Client: The target is Protein MIX23 from Endopterygota: MATVSVGCGDFLEFQDALKKMRQIDDKIIYMLNTILPTESFKGQVDPTVKCKDLYEQIQSGHKTRELAITRCLNASKEKVKQLKTERDNGNESPQLLKALRKEQNTLRLLQSELNIEEVVKEHTIDVYYNKCRVFYKPPNIQI

The starting design is a 64-residue minibinder: RRRFAADDDDDFFVELEQLIDLLYIYFRYRRRGDDATNKRFRGFFRRFLVIFRSRLRRIFSLLA

This is the structural model for those sequences.
């Protein structure tokens, strides 16, 4: 199984990996223009099959990104918990307090990435549905 | 060690870059229908505002 191997240790690298995984979402209009027939392409490919396949790609991409963000979010929560425990056990070093603030900021940024992912998903689904609804209506689509 | 904090400058630029990226995402991925007052647009705008205010608060805290 091929996956993008992106660690949680550097938020900016993780964020860049998320942006690279949004290529379908970034180019959704182009993708739709490519898969839907013009008059010269009628009879080559069933638009229902193409729309269904594109929907599955969109949802798979979103779910993959959502799970990756959730994994890093949970890891960051555990690291914050560990740093707070060490502080509460009497370690008040400036290095510990700086590490705690840094990880709390990373946690905040990761929570915001979940909200961003939902914004991207809602946009992509809206554009998708406007073009594909006459061919394929996915189950449970929220329009 | 001096009170000068190079790490705070790096955090400031990271938060500024995140704010710029958020504005890009807002304009790139905002809904484009004639339904700007509908429920879907209000949900999108609310998510944007939550993120935007959080990043502004962080930027101001780094300037203090």
């Amino acid at each position: 199984m091929a996956t993008v191997s992106v660690g949680c240790g550097d938020f900016l690298e993780f964020q860049d990996a998320l942006k690279k995984m949004r290529q379908i979402d970034d180019k959704i209009i182009y993708m739709l223009n490519t898969i839907l027939p013009t008059e010269s392409f009628k009879g080559q490919v069933d638009p229902t099959v193409k729309c269904k396949d594109l929907y599955e790609q969109i949802q798979s991409g979103h779910k993959t990104r959502e799970l990756a963000i959730t994994r890093c979010l949970n890891a960051s929560k555990e690291k914050v918990k560990q740093l707070k425990t060490e502080r509460d056990n009497g370690n008040e070093s400036p290095q510990l307090l700086k590490a705690l603030r840094k990880e709390q900021n990373t946690l905040r940024l990761l929570q915001s990435e979940l909200n961003i992912e939902e914004v991207v998903k809602e946009h992509t689904i809206d554009v998708y549905y406007n073009k594909c609804r006459v061919f394929y209506k996915p189950p449970n689509i929220q329009i | 060690r001096r009170r000068f904090a190079a790490d705070d400058d790096d955090d400031f630029f990271v938060e500024l870059e995140q704010l710029i990226d958020l504005l890009y995402i807002y304009f790139r991925y905002r809904r484009r229908g004639d339904d700007a007052t509908n429920k879907r647009f209000r949900g999108f705008f609310r998510r944007f505002l939550v993120i935007f205010r959080s990043r502004l608060r962080r930027i101001f805290s780094l300037l203090a």

What is the site like?

Consultant: It is mostly helical, mixing hydrophobic side chains such as Leu109 and Val119 with charged ones such as Arg22 and Asp126. Every structure and binding effect here is computed, not measured. The starting design has no reliably predicted position on the target.

Client: The first round makes the binder mutations R1L and Y29Q. Are they neutral for binding?

Consultant: Arg1, in a loop, and Tyr29, in helix 1, have no dependable contacts. The pair is predicted to be detrimental, and the binder stays unplaced, so we keep the start.

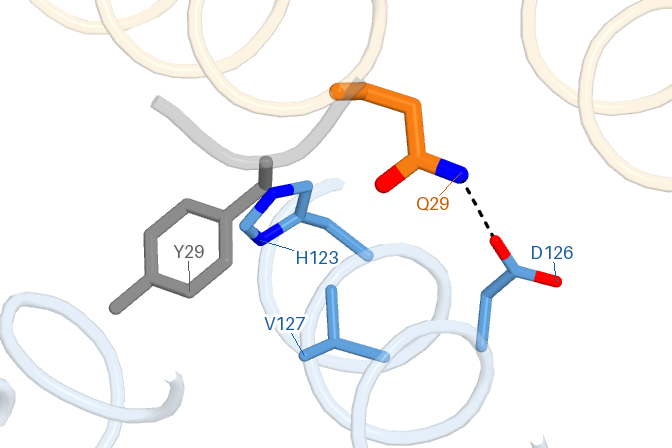
Y29Q with target His123, Asp126 and Val127, showing the old side chain in gray, the new in orange and target residues in blue. Only one of the repeated predictions is pictured each time, with dashes for its possible hydrogen bonds; the text goes by what most predictions agree on, which may be fewer bonds.

Client: If R31N with R55W were built, would it beat the start?

Consultant: These arginines, in helices 1 and 2 respectively, have no known partners. The variant is expected to fall short. Trading positive charge for an amide and a large ring yields no settled pose.

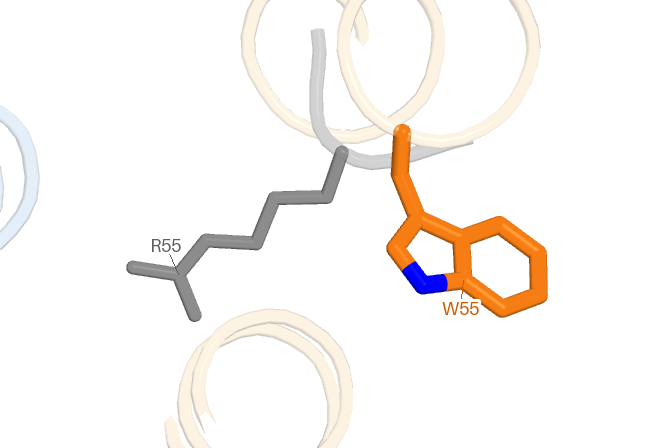
R55W, with no target residue close enough to draw.

Client: Does I51F with R58A retain, exceed or fall short of the starting binding?

Consultant: Both sit in helix 2, without assignable contacts. It is predicted to fall short, and the placement remains uncertain.

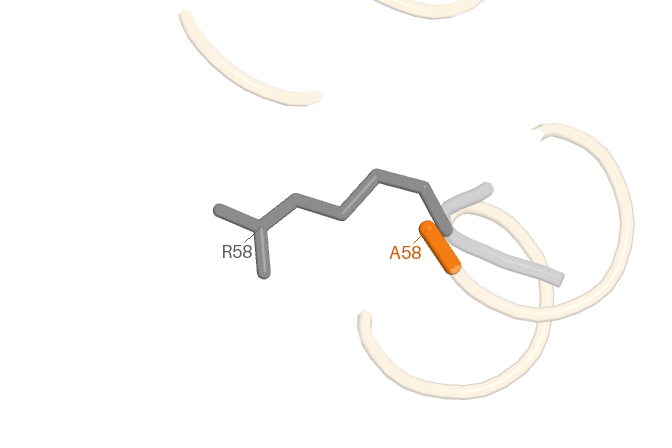
R58A, with no target residue within drawing range.

Client: Could E15F, Q18M and R58L boost binding?

Consultant: Glu15 and Gln18, in helix 1, are as unplaced as Arg58. Predicted binding drops. Hydrophobic side chains generally need a matching surface, and no trustworthy match emerges.

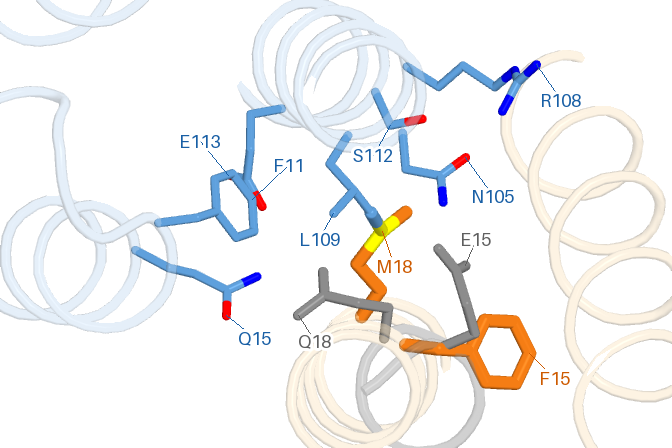
Q18M and E15F with target residues including Leu109, Ser112 and Glu113.

Client: Is L22I with I51F a neutral change?

Consultant: Leu22, in helix 1, and Ile51 have no established partners. The change is predicted to be detrimental. Both positions stay hydrophobic, and no contacts explain the loss.

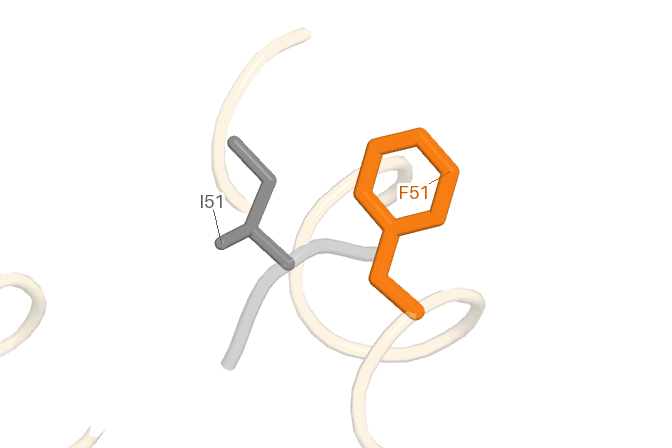
I51F, with no target residue near enough to show.

Client: Would I51F paired with R28D beat the start?

Consultant: Arg28, in helix 1, also lacks defined contacts. The variant is expected to fall short, again without a credible pose. I51F recurs in losing variants, but never alone, so it cannot take the blame.

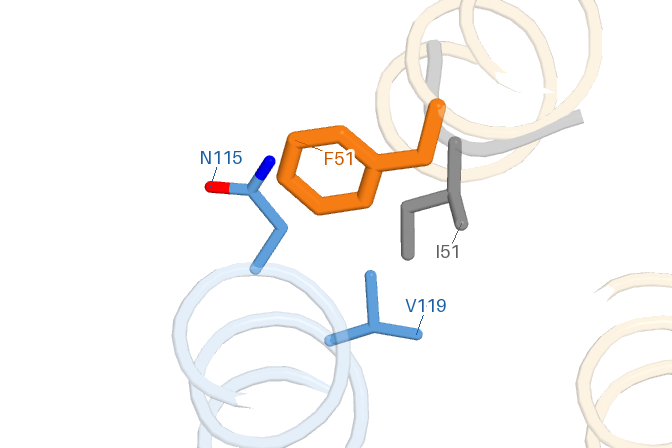
I51F with target Asn115 and Val119.

Client: Where do E15Q, L22F and R40F leave binding?

Consultant: Arg40 lies in helix 2, and none of the three has a reliable partner. Computed binding falls below the start, and the added aromatic rings find no clear home.

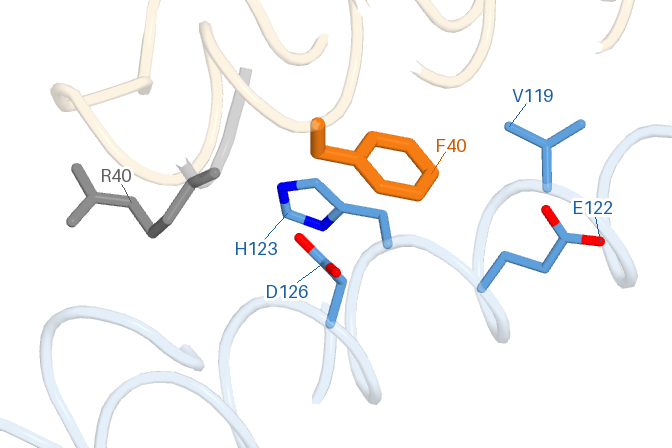
R40F with target Val119, Glu122, His123 and Asp126.

Client: Could Y29L, S54E and R58S strengthen binding?

Consultant: Ser54 shares helix 2 with Arg58, and contacts for all three are unknown. Modelled binding weakens, with the docking still unresolved.

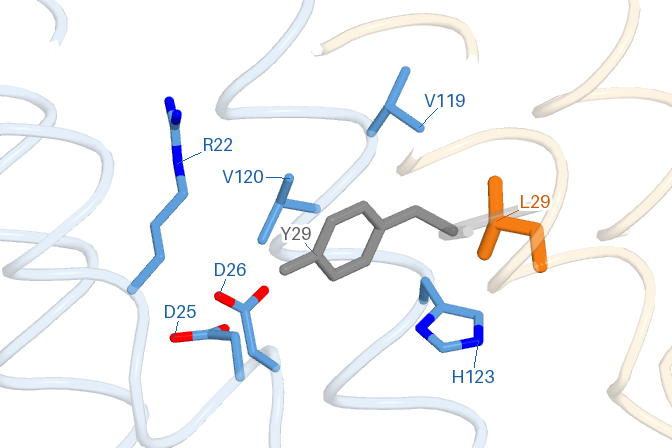
Y29L with target residues including Arg22, Asp26 and His123.

Client: Are E15M, R28E and I51H neutral together?

Consultant: The original residues have no firm contacts across either helix. The set is predicted to hurt, and no convincing interface appears.

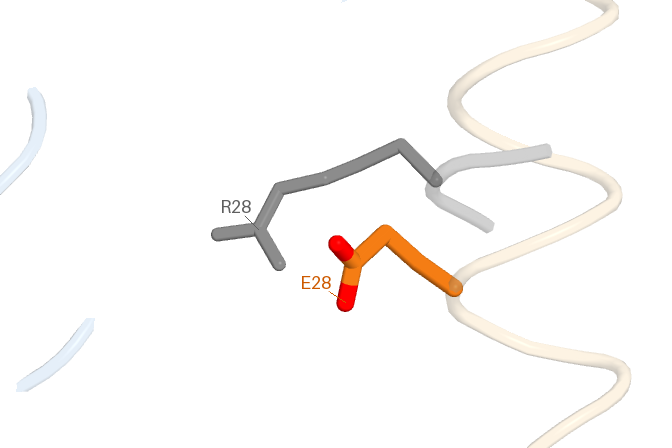
R28E, with no target residue close enough to appear.

Client: Would a variant with Y29E and R47N outdo the start?

Consultant: Neither Tyr29 nor Arg47, in helix 2, has an identifiable partner. The variant is predicted to bind less well. The binder becomes more negative, but without a pose I cannot tie the loss to charge.

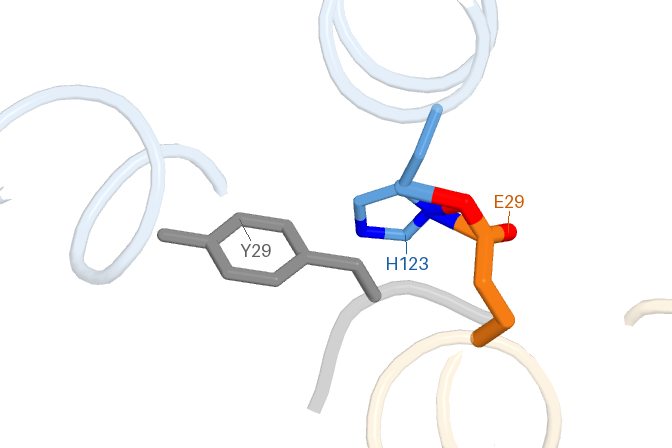
Y29E with target His123.

Client: Does E15D with R28K retain, exceed or fall short of the start?

Consultant: Both helix 1 positions lack defined contacts. It falls short in the prediction, although both charges are preserved, and it remains unplaced.

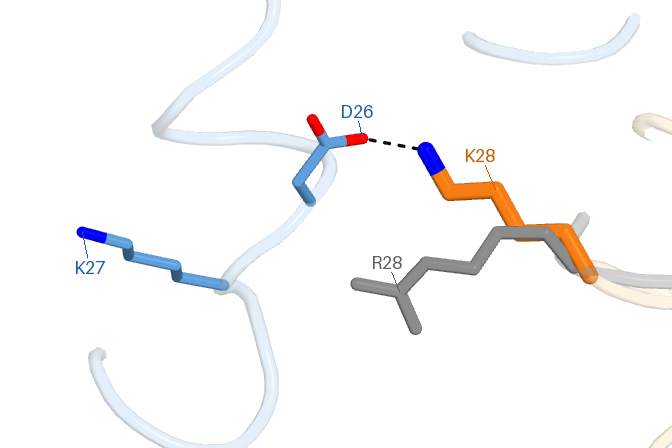
R28K with target Asp26 and Lys27.

Client: Could D11L, D21M and G43R boost binding?

Consultant: Asp11 and Asp21, in helix 1, and Gly43, in helix 2, have no dependable contacts. Predicted binding improves greatly, and the binder takes a definite pose. Leu11 packs against target Asn105 and Leu109, Met21 grazes target Arg22 and Ile116, and Arg43 hydrogen-bonds to the target backbone at Ile143. Removing carboxylates may let helix 1 lie against hydrophobic surface, while replacing glycine may steady helix 2. The three share the credit and carry forward in the best design so far.

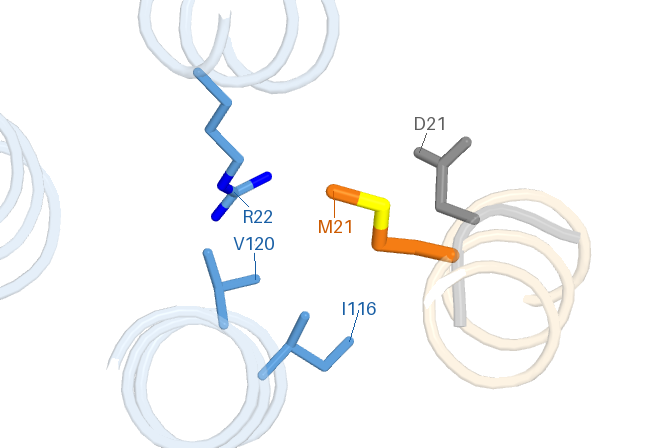
D21M with target Arg22, Ile116 and Val120.

Client: On that design, is E15D with Q18M neutral?

Consultant: Binder Glu15 rests on target Leu109. Binder Gln18 hydrogen-bonds to the Leu109 backbone, Ser112 and Glu113, and packs against Glu113 and Ile116. The pair is predicted to be strongly detrimental, and the defined pose disappears. Methionine cannot reproduce the amide's hydrogen bonding, and the shorter aspartate may cover Leu109 poorly. Either could be responsible, and neither is kept.

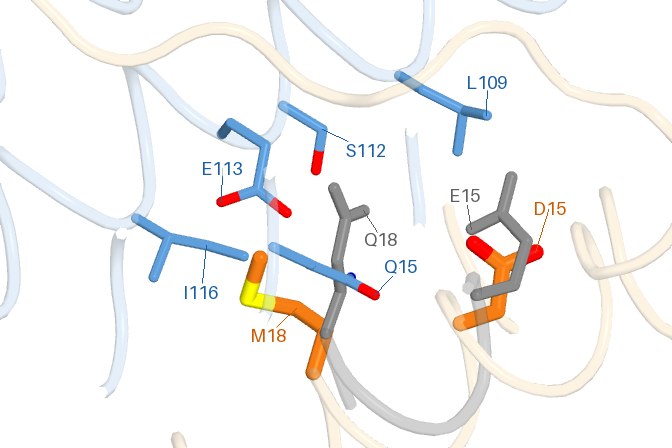
Q18M and E15D with target Gln15, Leu109, Ser112, Glu113 and Ile116.

Client: If V14A with D34E were built, would it beat the best design so far?

Consultant: Binder Val14, in helix 1, packs against target Phe11, Leu12 and Leu109, and its backbone hydrogen-bonds to target Gln15. Asp34, in a binder loop, only brushes target Asn130. The variant is predicted to bind better. Ala14 gives up Leu12 but keeps the rest, Glu34 has no lasting contact, and binder Arg43 gains a salt bridge to target Glu122. Alanine favors helices and may let this one seat better, though its effect is not isolated. Both mutations stay.

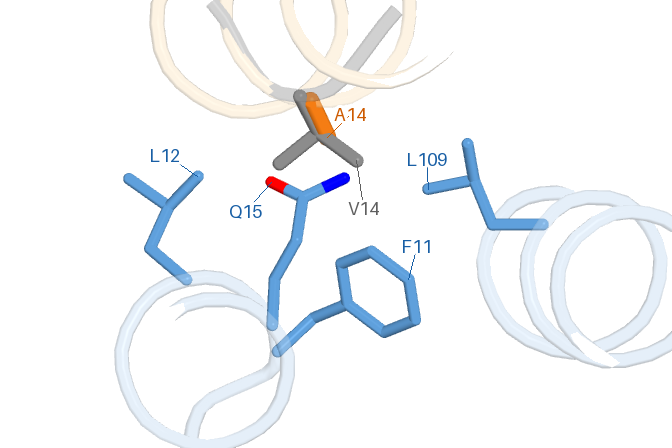
V14A with target Phe11, Leu12, Gln15 and Leu109.

Client: Does adding R32D and R47K retain, exceed or fall short of that binding?

Consultant: Binder Arg32, in helix 1, forms a salt bridge with target Asp126 and packs on Val127. Binder Arg47 lies against target Val119 and pairs with Glu122. The variant is predicted to exceed it. Asp32 now touches target Ile29 and hydrogen-bonds to His123, while Lys47 keeps the Glu122 salt bridge and packs there instead of on Val119. Binder Arg43 loses its bridge, and Arg28 its hydrogen bond to the target's Asp26 backbone. The short aspartate may suit His123, but these mixed changes do not clearly explain the gain. Both carry forward.

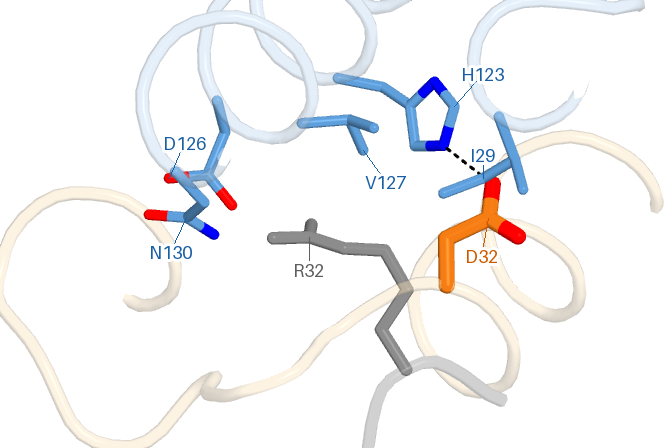
R32D with target Ile29, His123, Asp126, Val127 and Asn130.

Client: Could E15L, Y29F and R55Q boost binding?

Consultant: Binder Glu15 packs on target Leu109. Tyr29 lies against target His123 and Asp126, hydrogen-bonding to the latter, and Arg55 both packs on and hydrogen-bonds to target Ser112. Predicted binding falls sharply. Leu15 still meets Leu109, but Phe29, lacking the hydroxyl, keeps only His123. Gln55 keeps the hydrogen bond without the packing, and binder Gln18 loses its bond to Ser112. The lost polar contacts plausibly contribute, and the set is dropped.

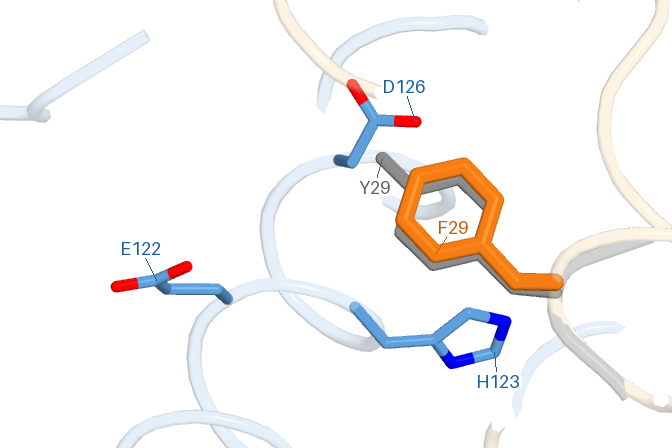
Y29F with target Glu122, His123 and Asp126.

Client: Are Y24K, R40K and R55Q neutral together?

Consultant: Binder Tyr24, in helix 1, skims target Asp26. Arg40 packs on target Asp126 and Ile143, forms a salt bridge with Asp126 and hydrogen-bonds to Asn130. Arg55 holds Ser112 as before. The set is predicted to be strongly detrimental. Lys24 has no steady partner, and Lys40 keeps only Ile143, through packing and a backbone hydrogen bond. Arginine's broad guanidinium group may be what spans Asp126 and Asn130. Binder Arg28 also loses packing on target Asp26 and a bond to the Asp25 backbone. Gln55 again only hydrogen-bonds to Ser112 while Gln18 lets go of it, making R55Q a suspect, though an unproven one. None is kept.

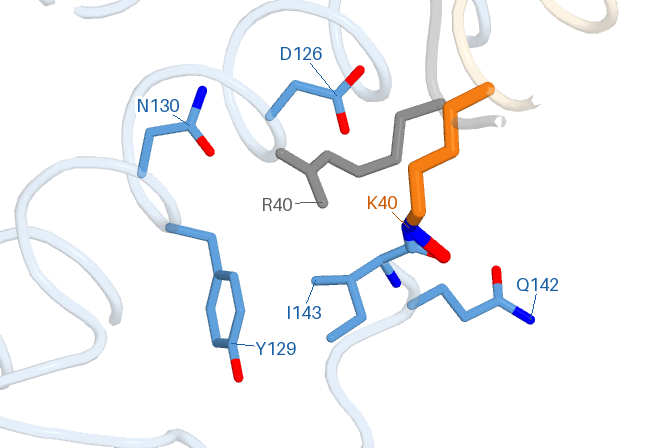
R40K with target Asp126, Tyr129, Asn130, Gln142 and Ile143.

Client: Which design is best overall?

Consultant: The one with D11L, V14A, D21M, R32D, D34E, G43R and R47K, which has a confidently modelled interface and far better predicted binding than the start: RRRFAADDDDLFFAELEQLIMLLYIYFRYRRDGEDATNKRFRRFFRKFLVIFRSRLRRIFSLLA

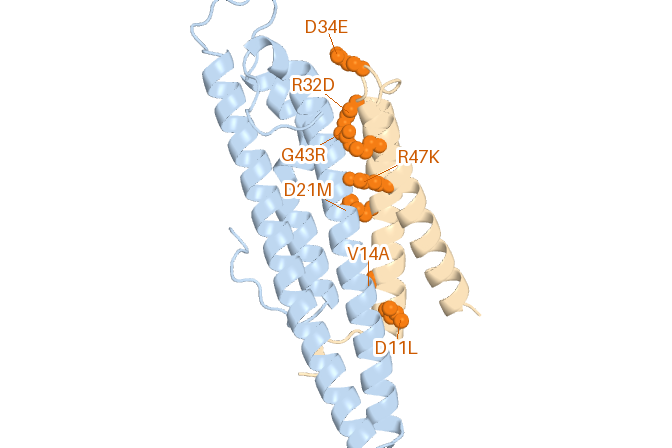
The final complex, with the target pale blue, the binder pale orange and side chains that differ from the start as orange spheres.

Client: So what does this target want from a binder?

Consultant: The predictions favor hydrophobic cover at one end and well-matched polar groups along the rest. Binder Phe4 nestles among target residues including Phe11, Thr106 and Leu110, while Leu11, a small Ala14 and Glu15 cover target Leu109. Binder Leu22, Ile25 and Phe44 meet the nonpolar stretch of target Ile116, Val119 and Val120.

The favored polar residues are an amide at binder position 18 for target Ser112 and Glu113, tyrosine at 29 for Asp126, aspartate at 32 for His123, and arginine at 55 for Ser112. Binder Arg28, Arg40 and Lys47 answer target Asp26, Asp126 and Glu122 respectively, and binder Glu17 pairs with target Lys19.

Since mutations come in groups, the cautions are inferences. The predictions argue against restoring the aspartates at 11 and 21, stripping hydrogen-bonding groups from 18 or 29, and shortening the arginines at 40 or 55, even where the charge is preserved.